A nanobody against the Chitinivorax anti-anti-sigma factor

The surface covered by this nanobody was a mostly helical face of the anti-anti-sigma factor from Chitinivorax. Aromatic and aliphatic side chains lay there among serines and a glycine, along with several basic residues and a glutamate.

Target sequence: MQIRTERSDRKMKLILAGYFTFDAYREFKNQYTPLLESGDFSELEIDLGQVEYLDSSALGMLLLLRERMDNKPVVLSNAQGTVKQVLEVANFHHLFTMR

Starting nanobody: QVQLVESGGGLVQPGGSLRLSCAASRSLAQFYSVGWYRQAPGKERESVASHDFLGDTEYADSVKGRFTISRDNAKNTVYLQMNSLKPEDTAVYYCTTKDFIRGRASWGQGTQVTVSS

The two are predicted to dock like this:
């Protein structure tokens, strides 16, 4: 899985591409952990538009990220096809802002 | 629902050690995180330690280097080894689990730890 980071003011965006599965966990955690430690942002967006596949490990990783964000918003954006269906079945719209 | 039963609390002198156990009624594989919280009288409940499904652990700064969380998946049991105990560690310690379904948390009834000379 490939990850790009974009920043606009105090809003951070991680753009994910490829397969969001267990193998991606170390890279995903390594990308967001410095952002959390800095405390220099108000919102984190996870752009799923280029994610072809995700599994239950990806759901767990997003839940762990949400916990680490404390009260700061986490946005899941641009989910397509099967990825969108998995997130809907997991009822993630109750836990995340989805657009 | 999962049932969580804590044990191993008690009275111990400063500098002493205790090992807390938490027996879960379901496989620990059903949870993305297991952990320990504590609540001292008149204070808010605080996170002490967590062990996630990816194998990573996290600790409150006040316990780093003294406390170790571990798990035994075969026994569905989570442990907290508490070394170099201080009076400030006096609290009710709660086991918690968080499942993949809506991130739902479950809690045990708690076990009292008292550190007093």
């Amino acid at each position: 899985m490939q990850i790009r980071t974009e920043r606009s003011d105090r809003k951070m965006k991680l753009i994910l591409a490829g397969y969001f599965t267990f193998d991606a966990y170390r890279e995903f955690k390594n990308q967001y952990t410095p952002l959390l430690e800095s405390g220099d942002f108000s919102e984190l967006e996870i752009d799923l538009g280029q994610v072809e596949y995700l599994d239950s490990s990806a759901l767990g990783m997003l839940l762990l990220l949400r916990e680490r964000m404390d009260n700061k918003p986490v946005v899941l954006s641009n989910a397509q096809g099967t990825v969108k269906q998995v997130l809907e079945v997991a009822n993630f719209h109750h836990l995340f802002t989805m657009r | 629902q999962v049932q969580l039963v804590e044990s191993g609390g008690g009275l111990v002198q400063p500098g002493g050690s205790l090992r807390l156990s938490c027996a879960a009624s379901r496989s620990l594989a059903q949870f993305y995180s297991v952990g320990w919280y504590r609540q001292a009288p008149g204070k808010e409940r605080e996170s002490v330690a967590s062990h996630d499904f990816l194998g990573d652990t996290e600790y409150a700064d006040s316990v780093k280097g003294r406390f170790t969380i571990s798990r035994d998946n075969a026994k569905n049991t989570v442990y907290l080894q508490m070394n170099s105990l201080k009076p400030e560690d006096t609290a009710v310690y709660y086991c918690t689990t968080k499942d993949f379904i809506r991130g739902r948390a479950s809690w045990g009834q708690g076990t009292q730890v008292t550190v007093s000379s």

All structures and binding effects described here were computed, and none was measured. Residues are numbered sequentially along each chain, without an antibody numbering scheme. Each step edited the working design, meaning the best design up to that point, and was judged against it.

At the start, the binder's CDR1 laid Tyr32 against target Leu63, Leu64 and Glu67. CDR2 reached target Phe22, Tyr25 and the basic residues, while CDR3 touched the target at Gly60, Glu67, Asn91 and His94.

In the first step, editing the binder by Phe53Val in CDR2 and Phe100His in CDR3 was predicted to make it bind less strongly. Phe53 had rested against target Ser57, Gly60 and Leu64, and Phe100 against Gly60. The variant could not be placed reliably, so its contacts were unknown. A glycine leaves a helix surface open to a flat, nonpolar ring, and either edit may have spoiled that fit.

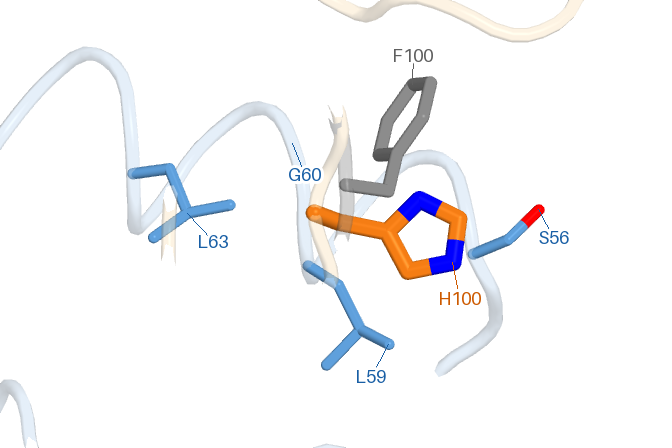
Phe100His beside target Ser56, Leu59, Gly60 and Leu63, with the old side chain in gray, the new one in orange and target residues in blue. The close-ups each come from a single predicted structure, whose polar contacts are dashed; the discussion ignores those that don't recur across predictions.

Following Asp52Gly and Phe53Val, both in CDR2, predicted affinity decreased relative to the working design. Both original residues had touched target Leu64, and no dependable complex emerged without them. Valine at 53 was common to both losses so far, but was never tested alone, and the glycine could also have loosened the loop.

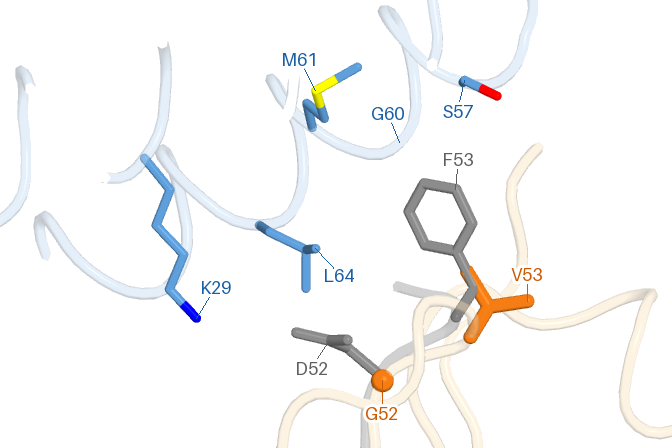
Phe53Val and Asp52Gly laid onto the earlier design's pose, with target Lys29, Ser57, Gly60, Met61 and Leu64.

What Tyr32Gln in CDR1 and Asp56Leu in CDR2 did together was greatly reduce predicted binding. Tyr32 had hydrogen-bonded to target Glu67 while lying against Leu63 and Leu64, and binder Asp56 had formed salt bridges with target Arg26 and Lys29. The new binding mode was uncertain. Glutamine lacks the ring and leucine the charge, so either could have been costly.

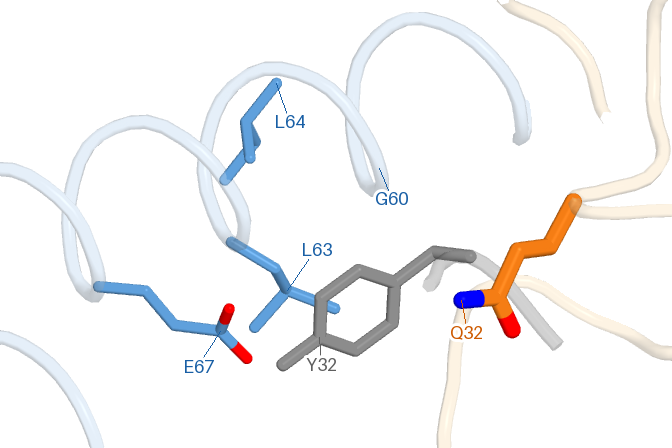
Tyr32Gln with target Gly60, Leu63, Leu64 and Glu67.

Once Lys98Arg was introduced in CDR3, binding was expected to decrease. The lysine had lain against target Glu67 and formed a salt bridge with it. Arginine kept the charge, yet gave no trustworthy model of the complex, which suggested that the size and shape of the charged group mattered too.

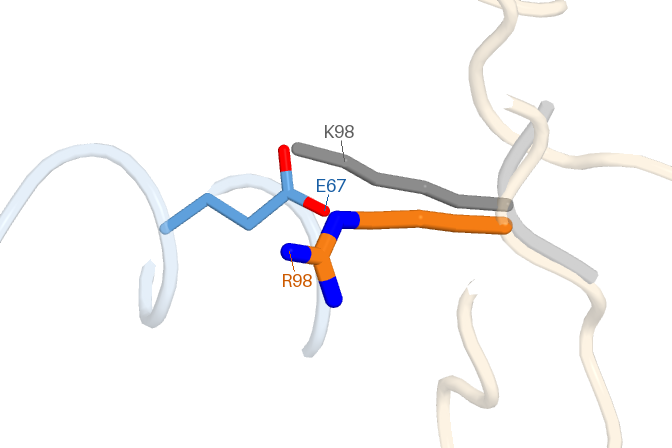
Lys98Arg with target Glu67.

When the binder took on Glu58Asp in CDR2, the predicted result was essentially no change in binding. Glu58 had made a salt bridge with target Arg68, whereas aspartate, a methylene shorter, held no consistent contact. That bridge apparently contributed little. With nothing gained, the starting sequence remained the working design.

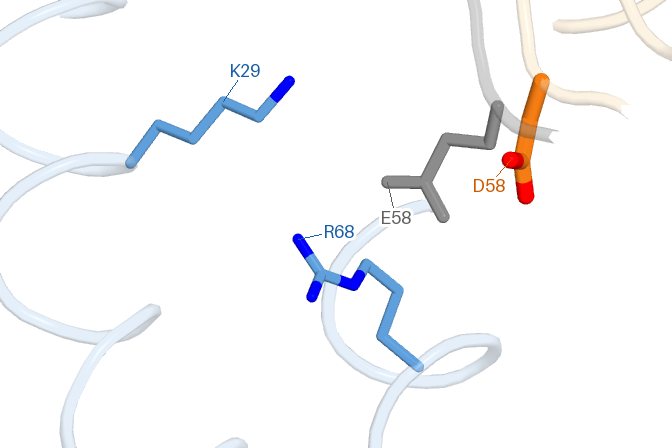
Glu58Asp with target Lys29 and Arg68.

Edited by Asp52Tyr, the binder was predicted to hold the target less strongly. The small CDR2 aspartate had sat against target Leu64, and the tyrosine variant found no well-defined position. Since glycine had also featured in a loss, a compact acid may have suited this spot near target Lys29 and Arg68.

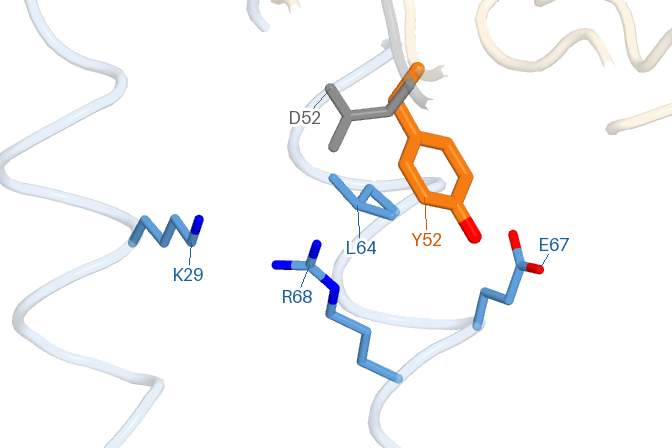
Asp52Tyr with target Lys29, Leu64, Glu67 and Arg68.

Computed affinity following Leu54Phe in CDR2 and Arg102Glu in CDR3 increased greatly. Leu54 had touched target Phe22, Tyr25 and Leu64. Phenylalanine kept these and extended to Ser57, Gly60 and Met61, as though filling a largely hydrophobic hollow more completely. Glu102 retained the arginine's contacts with target Asn91 and His94, including a hydrogen bond to the histidine, and added contact with Leu95 and a main-chain hydrogen bond to the backbone of Ala90.

The neighbours adjusted too. Binder Phe53 moved from target Gly60 and Leu64 to Phe22, binder Phe100 reached target Ser56, and binder Ile101 met target Ala90. Binder Lys98 lay less closely against target Glu67 but kept its salt bridge. The gain could not be divided between the edits, and both entered the working design.

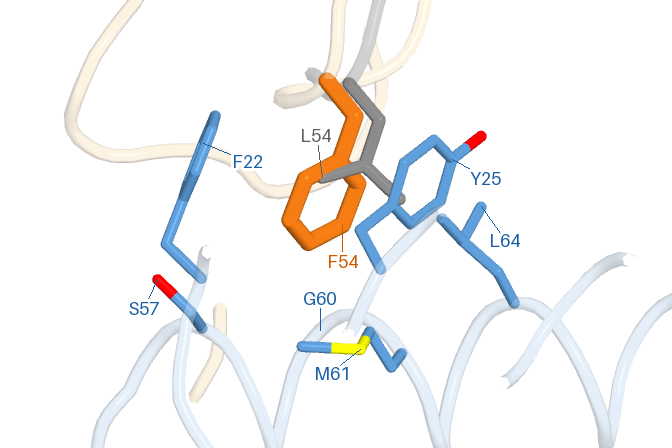
Leu54Phe with target Phe22, Tyr25, Ser57, Gly60, Met61 and Leu64.

What Tyr32Met did was cut predicted binding sharply. The tyrosine had been covering target Gly60, Leu63 and Leu64 while hydrogen-bonding to Glu67, and the methionine variant had no reliable orientation on the target. Because this edit came alone, it indicated that a flexible hydrophobic chain was a poor substitute for the ring and its hydroxyl.

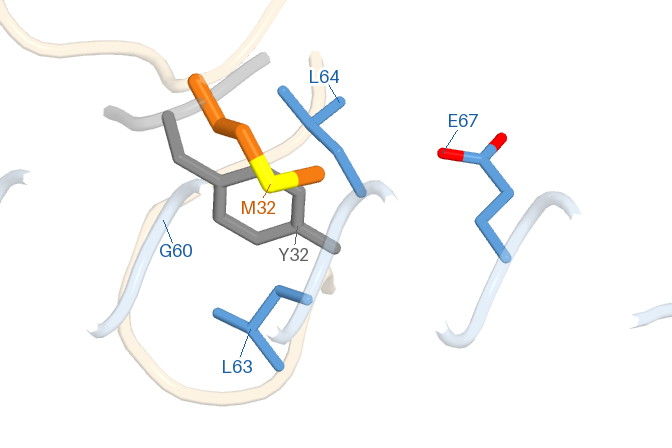
Tyr32Met with target Gly60, Leu63, Leu64 and Glu67.

Once Ala29Ser in CDR1 was combined with the reversion Phe54Leu, binding was expected to fall below that of the working design. Binder position 29 made no lasting contact in either form. Leucine at 54 gave up target Ser57, Gly60 and Met61, and binder Phe53 returned to its earlier partners. Binder Ile101 and Glu102 also lost target Ala90 and Leu95, respectively. This pointed to the ring at 54, although an indirect effect of the serine could not be excluded.

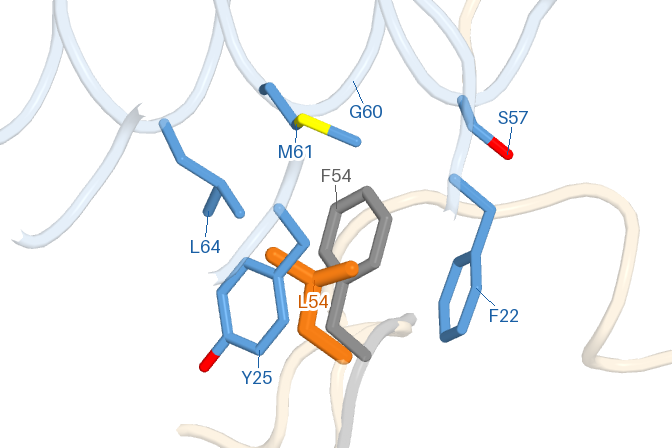
Phe54Leu with target Phe22, Tyr25, Ser57, Gly60, Met61 and Leu64.

When the binder took on Tyr32Asn and, in CDR3, Gly103Phe, the result was a large predicted loss of binding. Gly103 had only grazed target Leu63 and Leu95, and the variant's placement was too uncertain to show whether a ring fitted there. Asparagine was probably too small to span the helix surface as Tyr32 had, which might alone have accounted for the loss.

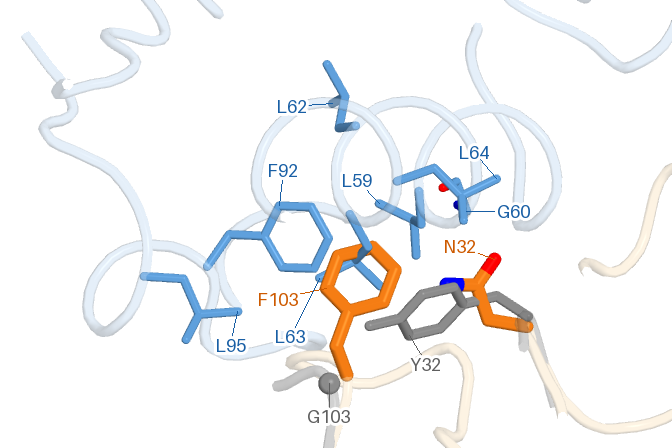
Tyr32Asn and Gly103Phe laid onto the earlier design's pose, with target Leu59, Gly60, Leu62, Leu63, Leu64, Phe92 and Leu95.

Edited by Phe100Ser, the nanobody was predicted to bind less strongly. The CDR3 ring had covered target Ser56, Leu59 and Gly60, of which serine kept only Leu59, and binder Tyr32 also lost its close packing with target Glu67. These small target residues seemed to need a broad side chain to reach them.

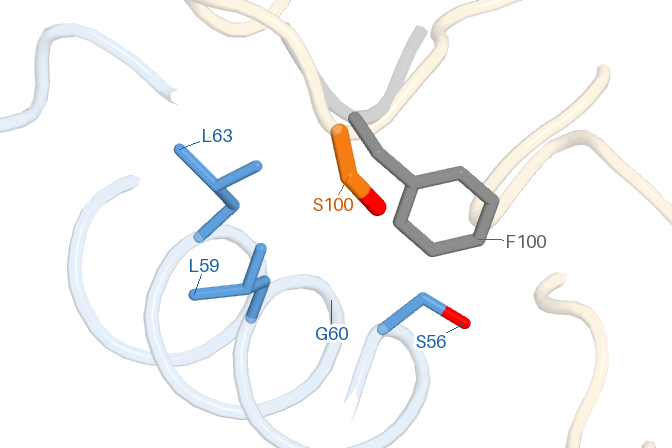
Phe100Ser with target Ser56, Leu59, Gly60 and Leu63.

Modelled affinity following Phe54Trp and Glu58Trp decreased greatly. Trp54 occupied the same hollow but lost target Leu64, while Trp58 leaned on target Arg68, which the glutamate had by then only brushed. Binder Asp52 gained a hydrogen bond to target Tyr25, but in CDR3, Ile101 left target Ala90 and Glu102 no longer lay against target His94. Added bulk in CDR2 may have disturbed the seating of CDR3.

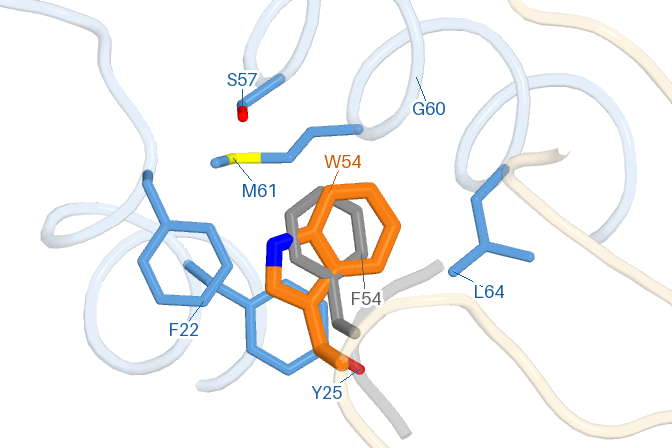
Phe54Trp with target Phe22, Tyr25, Ser57, Gly60, Met61 and Leu64.

What Asp99Glu in CDR3 did was boost predicted binding, and it was carried forward. Either acid made only glancing contact with target Leu63. The visible change was at binder Glu102, which moved its hydrogen bond from target His94 to Asn91 and drew away from His94 and Leu95. These contacts did not clearly explain the gain, though an effect on loop shape was possible.

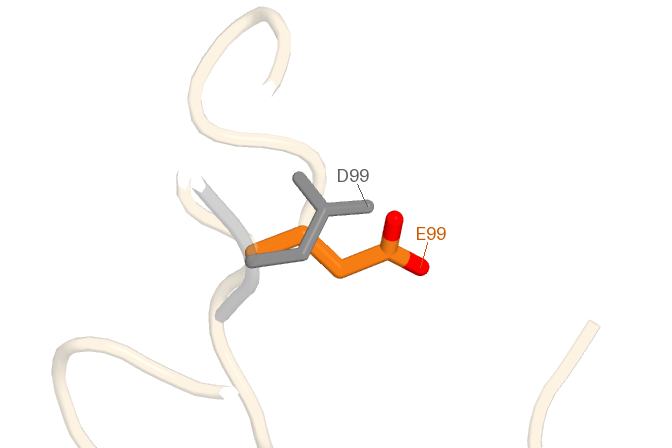
Asp99Glu, with no target residue close enough to be drawn.

Once Lys98Asn was made in this new working design, binding was expected to drop steeply. The short, neutral asparagine scarcely reached target Glu67, and the salt bridge was gone. Binder Tyr32, Phe53 and Ile101 also lost target Gly60, Phe22 and Ala90, respectively. Together with the arginine result, this suggested that both the charge and the geometry of lysine helped seat the loops.

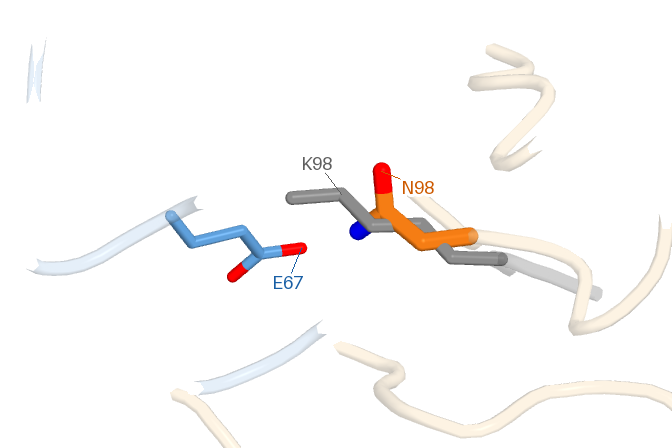
Lys98Asn with target Glu67.

When the binder took on Tyr32Phe and Lys98Thr, the computed result was a severe loss of binding. The pair removed the hydroxyl and the amine that had bonded to target Glu67, and no convincing complex remained. Since replacing the lysine alone had already been so costly, this step could not establish the worth of the hydroxyl.

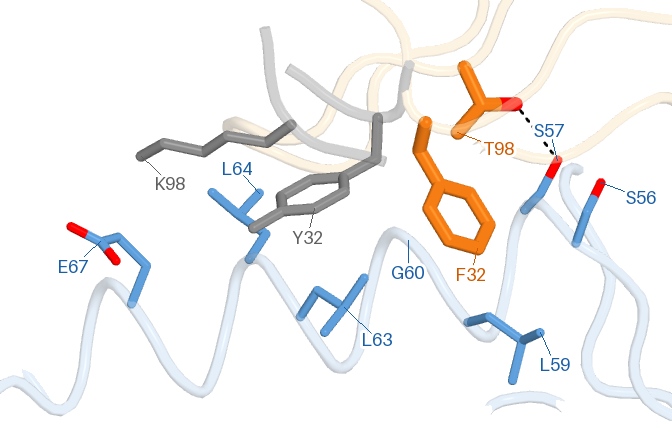
Tyr32Phe and Lys98Thr with target Ser56, Ser57, Leu59, Gly60, Leu63, Leu64 and Glu67.

Edited by Ile101Trp and Glu102Tyr in CDR3, the binder was predicted to bind less tightly. Tryptophan kept the isoleucine's contact with target Ala90 and added Leu59 and Val86. Tyr102 preserved the backbone hydrogen bond and settled against Ala90, but lost the packing and hydrogen bond with target Asn91. The added hydrophobic contact may not have repaid the lost polar one, or the rings may have strained the loop.

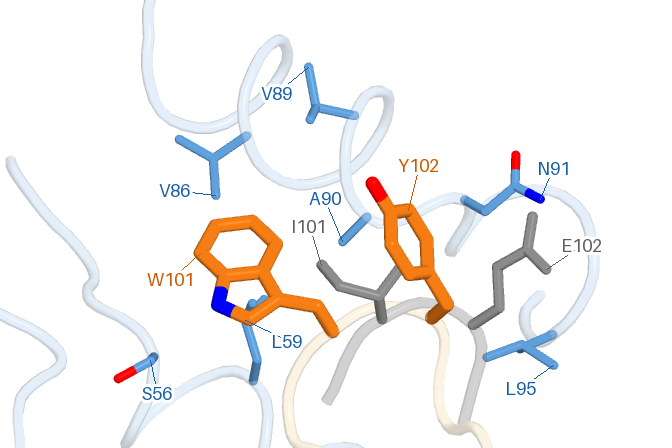
Ile101Trp and Glu102Tyr with target Ser56, Leu59, Val86, Val89, Ala90, Asn91 and Leu95.

Predicted affinity following Tyr32Met and Ile101Leu fell far below that of the working design. Ile101 had rested on target Ala90, but the variant was too poorly placed to show what leucine did. Methionine at 32 had caused a similar loss by itself, so little could be concluded about position 101.

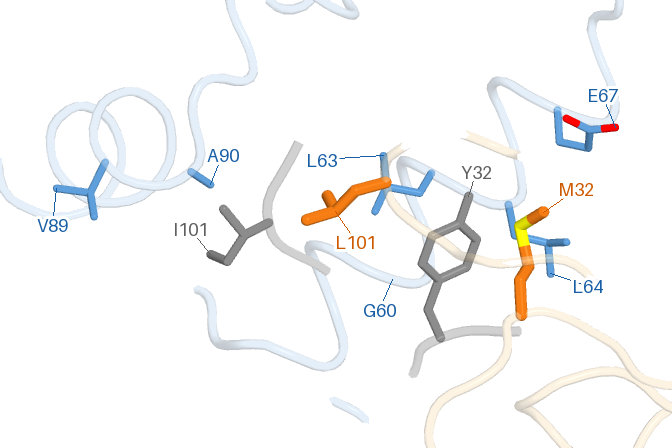
Tyr32Met and Ile101Leu with target Gly60, Leu63, Leu64, Glu67, Val89 and Ala90.

What Phe54Trp and the reversion Glu99Asp did was reduce modelled binding heavily. Tryptophan touched everything the phenylalanine now did, plus target Gly60, while residue 99 still only skimmed target Leu63. Binder Glu102 regained its hydrogen bond to target His94, and binder Ile101 again lost target Ala90. Undoing Asp99Glu presumably explained part of the loss, but both Trp54 variants had fared very badly, suggesting that the indole was too large.

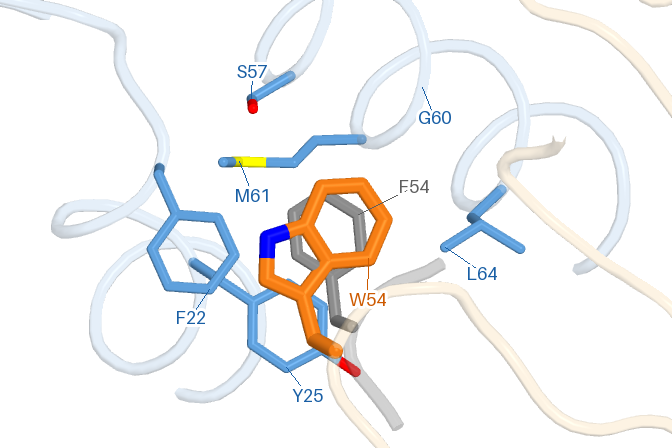
Phe54Trp with target Phe22, Tyr25, Ser57, Gly60, Met61 and Leu64.

Once Phe53Met was introduced in CDR2, binding was expected to increase, and the edit was kept. Phe53 had been touching target Phe22, whereas methionine lay against target Ser57. Binder Glu102 also recovered its packing and hydrogen bond with target His94. A long, flexible chain may have fitted beside binder Phe54 more easily than another ring, while offering reach that valine lacked.

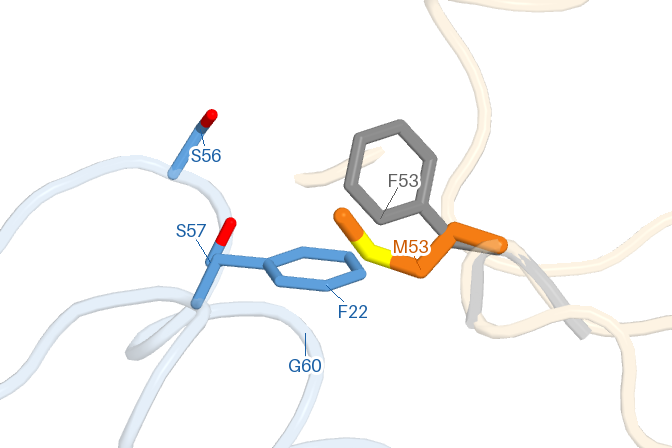
Phe53Met with target Phe22, Ser56, Ser57 and Gly60.

The best design overall thus carried Phe53Met, Leu54Phe, Asp99Glu and Arg102Glu. It was predicted to bind far better than the start, and its interface was modelled with confidence.

Final nanobody: QVQLVESGGGLVQPGGSLRLSCAASRSLAQFYSVGWYRQAPGKERESVASHDMFGDTEYADSVKGRFTISRDNAKNTVYLQMNSLKPEDTAVYYCTTKEFIEGRASWGQGTQVTVSS

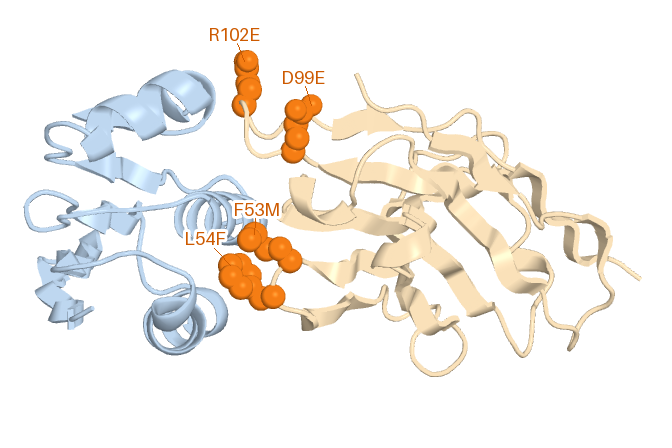
The whole final complex, with the target in pale blue, the binder in pale orange and the side chains that differ from the start as orange spheres.

The predictions favored a binder that covered the target helix from Ser56 to Leu64 with well-fitted hydrophobic groups and gave Glu67 polar partners. Binder Tyr32 and Lys98 were central to this, and every variant that replaced either fared worse. Binder position 54 did best with phenylalanine against target Phe22, Tyr25 and Met61, with methionine beside it at 53, and position 100 with phenylalanine over target Ser56, Leu59 and Gly60.

Around that core, the favored design used acids. Binder Asp56 paired with target Arg26 and Lys29, and binder Asp52 and Glu58 with target Arg68, although position 58 tolerated aspartate. In CDR3, Glu99 seemed to help indirectly, Ile101 rested on target Ala90, and Glu102 engaged that residue's backbone along with Asn91 and His94. The predictions argued against small side chains at binder positions 53 and 100, tyrosine at 52, tryptophan at 54 and paired large aromatics at 101 and 102, though several of these were seen only alongside other edits. On this surface, a bigger side chain that touched more of the target did not reliably improve predicted binding.